# An antibody Fv against a Vogesella YciI family protein

The starting design was an antibody Fv set against a mostly helical face of a YciI family protein from Vogesella. Nothing was tested at the bench: the structures and all effects on binding came from computation.

Target sequence: MTTMHHYLYLLHPTRPDMLRSGLSDHEAECISQHTCYLDDLCLAGKVTLFGRTTTNDERVFSMVLVNTGIEDEARRIMQADPVITGGVMRGELFPFRISGMRGMKV

Starting Fv sequence: VH: EVQLVESGGGLVQPGGSLRLSCAASGFTLSYRSIHWVRQAPGKGLEWVAAILIRFGLTYYADSVKGRFTISADTSKNTAYLQMNSLRAEDTAVYYCSRLSVSFRNDVWGQGTLVTVSS VL: DIQMTQSPSSLSASVGDRVTITCRASQDINSYLAWYQQKPGKAPKLLIYSADILKSGVPSRFSGSRSGTDFTLTISSLQPEDFATYYCQQLLKLPITFGQGTKVEIK

HC and LC mark the antibody's heavy and light chains, each numbered sequentially rather than by an antibody scheme. Residues without either label belong to the target.

The heavy chain made most of the contacts. CDR-H1 lay along the helix carrying Q33, C36 and D40, with HC S33 hydrogen-bonded to D40. CDR-H2 reached from that helix to K46 and a second patch running from R76 to T85. HC V101 in CDR-H3 rested on D39, while LC L94 in CDR-L3 packed against L43 and A44 and shared a backbone hydrogen bond with L43. This was the first baseline, meaning the best design so far, on which each new one was built.

## 1. HC H35->L

HC H35, at the end of CDR-H1, only grazed L43. Swapping it for leucine was predicted to impair binding. The design had no reliable pose, and so faint a contact explains little. This position usually faces the heavy–light junction, so histidine may have been supporting the loops.

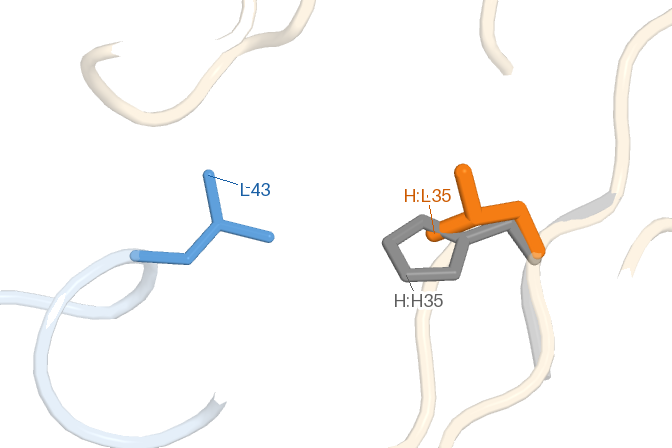
HC H35->L near L43, with the variant laid onto the earlier pose, the old side chain gray, the new one orange and the target blue. Here and below, any dashes link polar atoms that lie close in one sampled model; a bond that most other predictions lack is treated as absent in the text.

## 2. HC Y31->S

The ring of HC Y31 in CDR-H1 packed against Q33 and P82. With serine there, predicted binding diminished. Serine kept Q33 but no longer reached P82. Elsewhere, HC S102 and HC F103 replaced HC V101 against D39, and LC L94 left A44. Losing the ring's surface probably let the Fv shift.

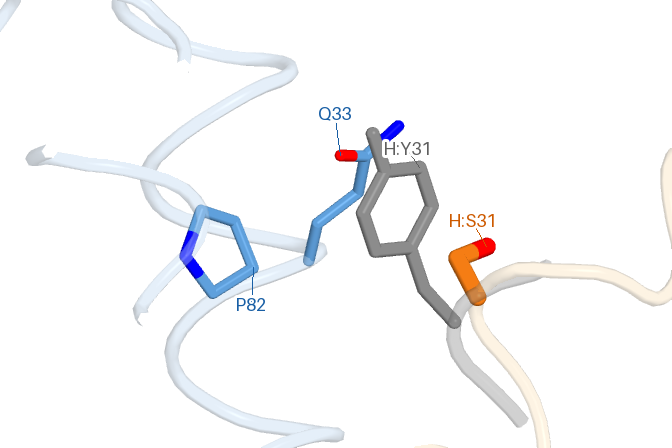
HC Y31->S with target Q33 and P82.

## 3. HC R54->S

HC R54 in CDR-H2 packed on Y37 and A80 and hydrogen-bonded to T85 and the backbone of A80. The serine swap was predicted to impair binding severely, and no dependable pose emerged. Arginine offers a long stem for packing and a tip rich in hydrogen-bond donors. Serine was presumably too short to do either job.

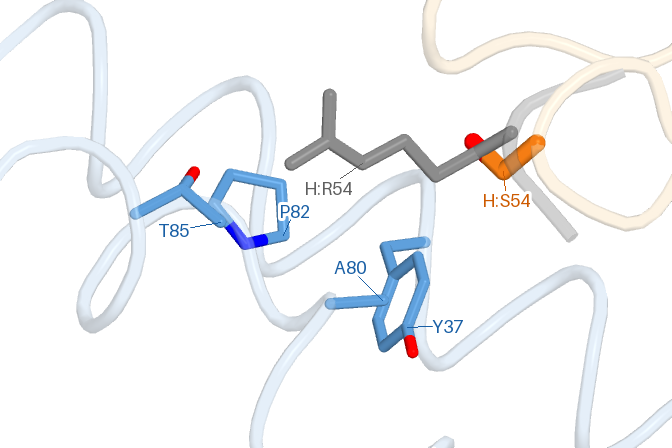
HC R54->S with target Y37, A80, P82 and T85.

## 4. HC S33->H

This design put histidine at HC S33, a CDR-H1 residue that hydrogen-bonded to D40 through both backbone and side chain. A large drop in binding was predicted. The Fv could not be placed with confidence. With the backbone so close to D40, there was probably no room for a ring.

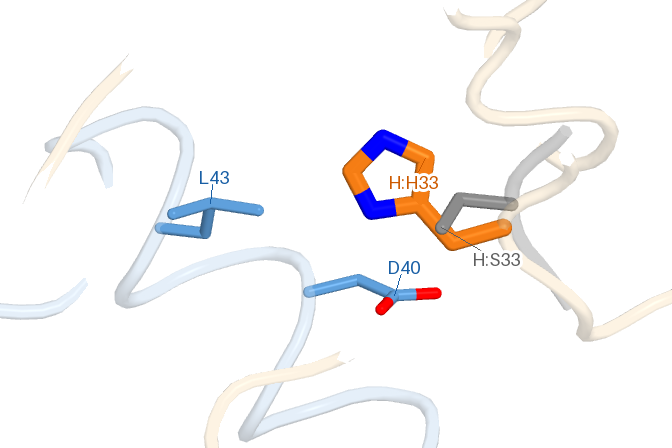
HC S33->H with target D40 and L43.

## 5. HC Y31->L and HC L52->F

Two swaps came together: leucine for HC Y31, which touched Q33 and P82, and phenylalanine for HC L52 in CDR-H2, which packed on D40. The pair was predicted to leave binding about the same.

HC L31 retained only Q33, while HC F52 spread across D40, L43 and A44. LC L94 lost its packing on A44 and its backbone bond to L43. Gains and losses may have cancelled, but neither swap could be judged alone.

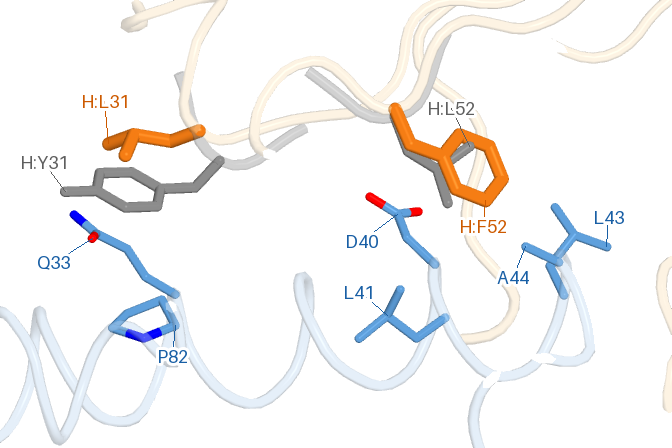
HC Y31->L and HC L52->F with target Q33, D40, L41, L43, A44 and P82.

## 6. HC Y31->G

Here glycine replaced the tyrosine lying against Q33 and P82. This was predicted to diminish binding sharply, and the pose became uncertain. Glycine offers nothing to pack and makes a loop more flexible. Taken with the serine and leucine designs, the result suggested that this position valued bulk, although leucine had come with a second swap.

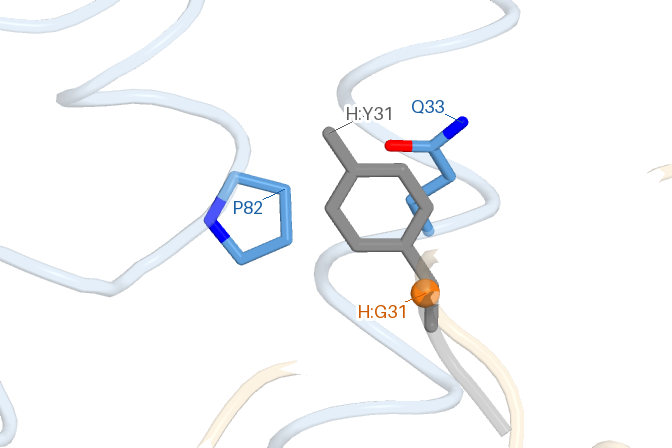
HC Y31->G with target Q33 and P82.

## 7. HC L29->V

HC L29 in CDR-H1 had no persistent contact with the target. Shortening it to valine left predicted binding essentially unchanged. Valine stayed clear of the target too, and probably served as a similar hydrophobic support for the loop.

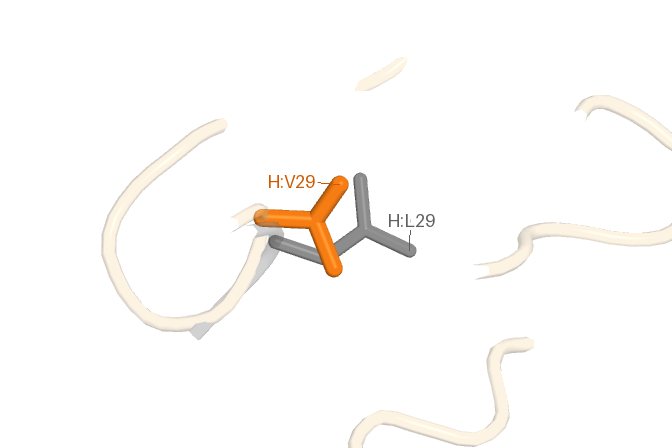
HC L29->V, with no target residue near enough to draw.

## 8. LC K93->R

LC K93 in CDR-L3, which brushed L43, became arginine. No appreciable change in binding was predicted. Arginine brushed L43 just as lightly, and one long, positive side chain seemed as good as the other at this edge.

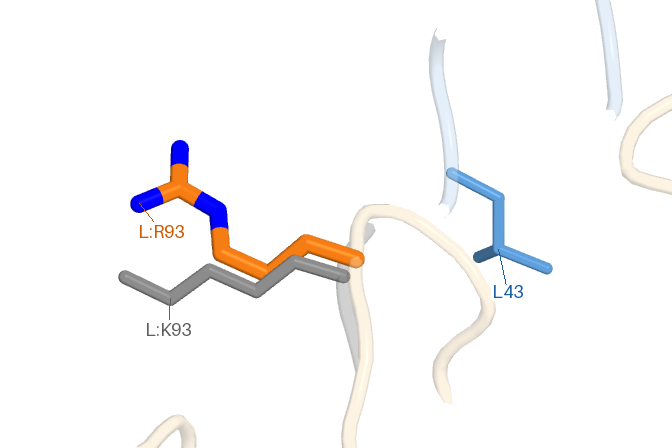
LC K93->R with target L43.

## 9. LC L92->V

Its neighbor LC L92 also had only a glancing contact with L43. Valine here was predicted to impair binding, and gave no trustworthy pose. The contacts did not account for this. A side chain branched next to the backbone may have disturbed the loop that presented LC L94.

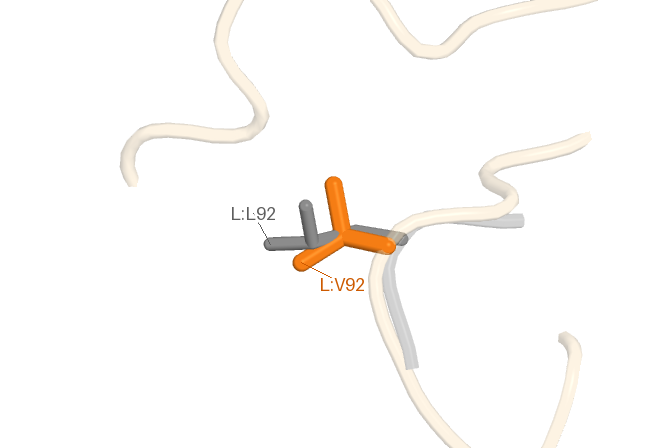
LC L92->V, with no target residue in drawing range.

## 10. HC S33->P and LC Y32->N

Proline replaced HC S33, the hydrogen-bond partner of D40, and asparagine replaced LC Y32, a CDR-L1 residue that skimmed V106. Together they were predicted to diminish binding greatly. No convincing pose remained. Proline lacks a backbone NH to donate to D40, making it the likelier cause, but the light-chain swap may have contributed.

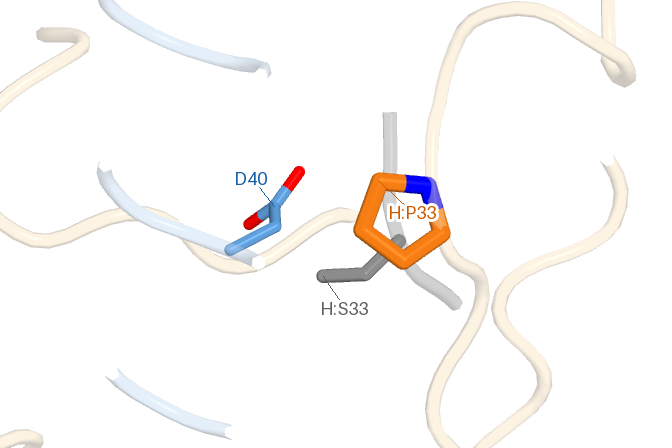
HC S33->P with target D40.

## 11. HC S33->K

This swap set a positive lysine in place of the serine bonded to the acidic D40. Predicted binding fell steeply, and again the pose was unreliable. Complementary charge was apparently no help in a space this tight. As with histidine, size was the likely problem.

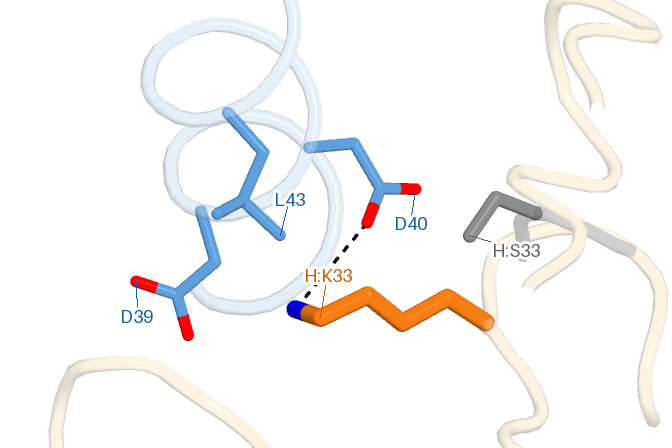
HC S33->K with target D39, D40 and L43.

## 12. LC N30->V

LC N30 in CDR-L1 lightly touched M104 and K105 in the target's C-terminal tail. Changing it to valine was predicted to diminish binding. Valine held no steady contact with the target. A polar side chain may have suited this exposed spot better, though the original contacts were too weak to settle the matter.

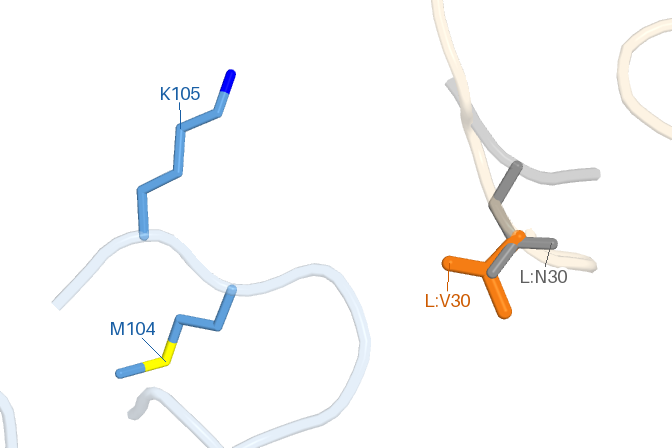
LC N30->V with target M104 and K105.

## 13. HC V101->R

HC V101 in CDR-H3 packed against D39, and this design exchanged it for arginine. The swap was predicted to improve binding, and became part of the baseline.

HC R101 formed a salt bridge and a backbone hydrogen bond with D39, and packed along D39, C42 and L43. HC S102 added its own backbone bond to D39. Arginine probably suited the spot because its tip answered a charge that valine could not, while its stem covered the nonpolar surface alongside.

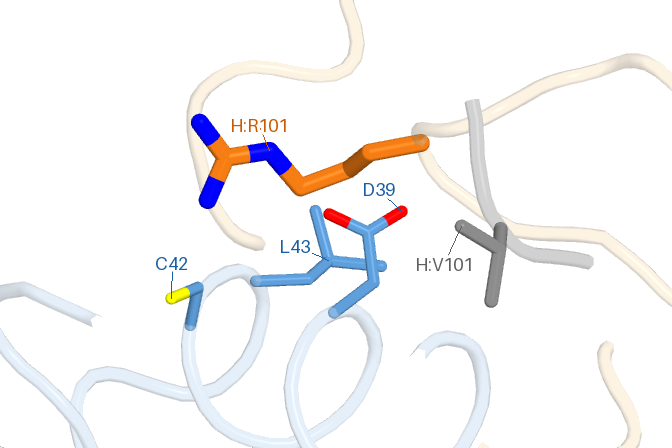
HC V101->R with target D39, C42 and L43, the earlier binder laid onto the new pose.

## 14. HC F55->V

In the new baseline, HC F55 in CDR-H2 lay against Y37, R76, I77 and A80. Trimming it to valine was predicted to boost binding, so this swap was also carried forward.

Of those partners, valine kept only Y37, so the contacts did not explain the gain. Perhaps the ring had been an awkward fit between the helices, and a compact hydrophobic group let the loop settle.

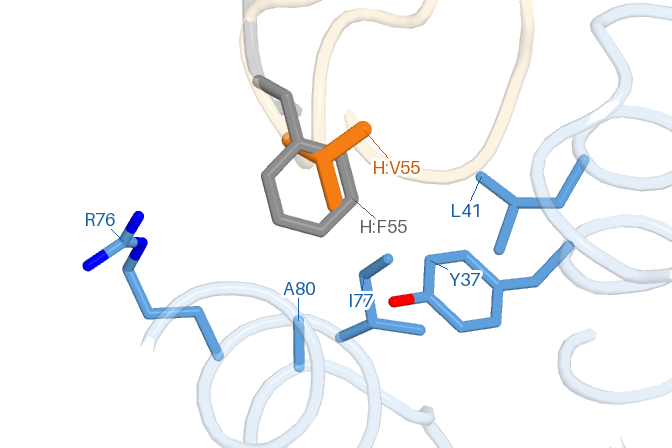
HC F55->V with target Y37, L41, R76, I77 and A80.

## 15. HC S33->A and HC L52->I

Alanine replaced HC S33, which packed on D40 and bonded to it through backbone and side chain. Isoleucine replaced HC L52, by then resting on L41 and A44. The combination was predicted to improve binding, and both swaps entered the baseline.

HC A33 gave up the side-chain hydrogen bond but kept the backbone bond and the packing on D40. HC I52 touched only L41, and HC Y31 picked up C36. Neither swap could be credited alone. Still, the serine hydroxyl was dispensable here, suggesting that small size and a free backbone NH were what mattered at that position.

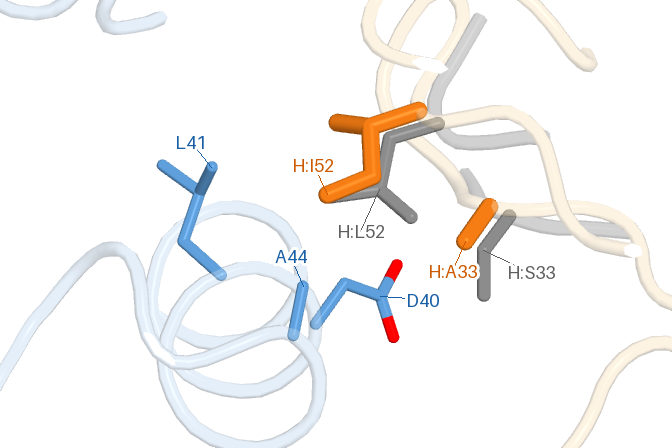
HC S33->A and HC L52->I with target D40, L41 and A44.

## The resulting Fv and what the target favors

The best design was the fifteenth, carrying HC S33->A, HC L52->I, HC F55->V and HC V101->R. It was predicted to bind far better than the starting Fv, with a confidently modelled interface.

Final Fv sequence: VH: EVQLVESGGGLVQPGGSLRLSCAASGFTLSYRAIHWVRQAPGKGLEWVAAIIIRVGLTYYADSVKGRFTISADTSKNTAYLQMNSLRAEDTAVYYCSRLSRSFRNDVWGQGTLVTVSS VL: DIQMTQSPSSLSASVGDRVTITCRASQDINSYLAWYQQKPGKAPKLLIYSADILKSGVPSRFSGSRSGTDFTLTISSLQPEDFATYYCQQLLKLPITFGQGTKVEIK

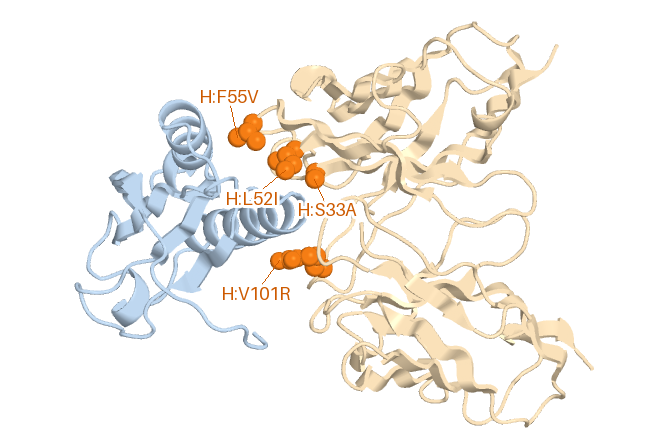
The whole final complex, with the target pale blue, the binder pale orange and the side chains that differ from the start as orange spheres.

The predictions favored a binder that paired the acidic D39 and D40 while covering the nonpolar surface around them. Arginine at HC 101 served D39 and reached C42 and L43. D40 took a backbone hydrogen bond from a small residue at HC 33 and, in the final model, a salt bridge from HC R32. At the second patch, HC R54 supplied the length and donors to engage Y37, A80 and T85.

Around these anchors, the predictions favored a bulky residue at HC 31 against Q33 and C36, and a compact hydrophobe at HC 55 against Y37 and I77. An aliphatic residue fitted at HC 52 over L41. HC L57 on K46, HC Y59 on A44, and LC L94 and LC I96 around L43 completed the interface, though none was varied. Nor was framework LC R66, which ended up near the like-charged K105.

The predictions argued against large side chains, and probably proline, at HC 33, and against very small ones at HC 31 or HC 54. They also disfavored the nonpolar swaps tried at HC H35, LC N30 and LC L92, so a residue that made little contact with the target was not necessarily free to change.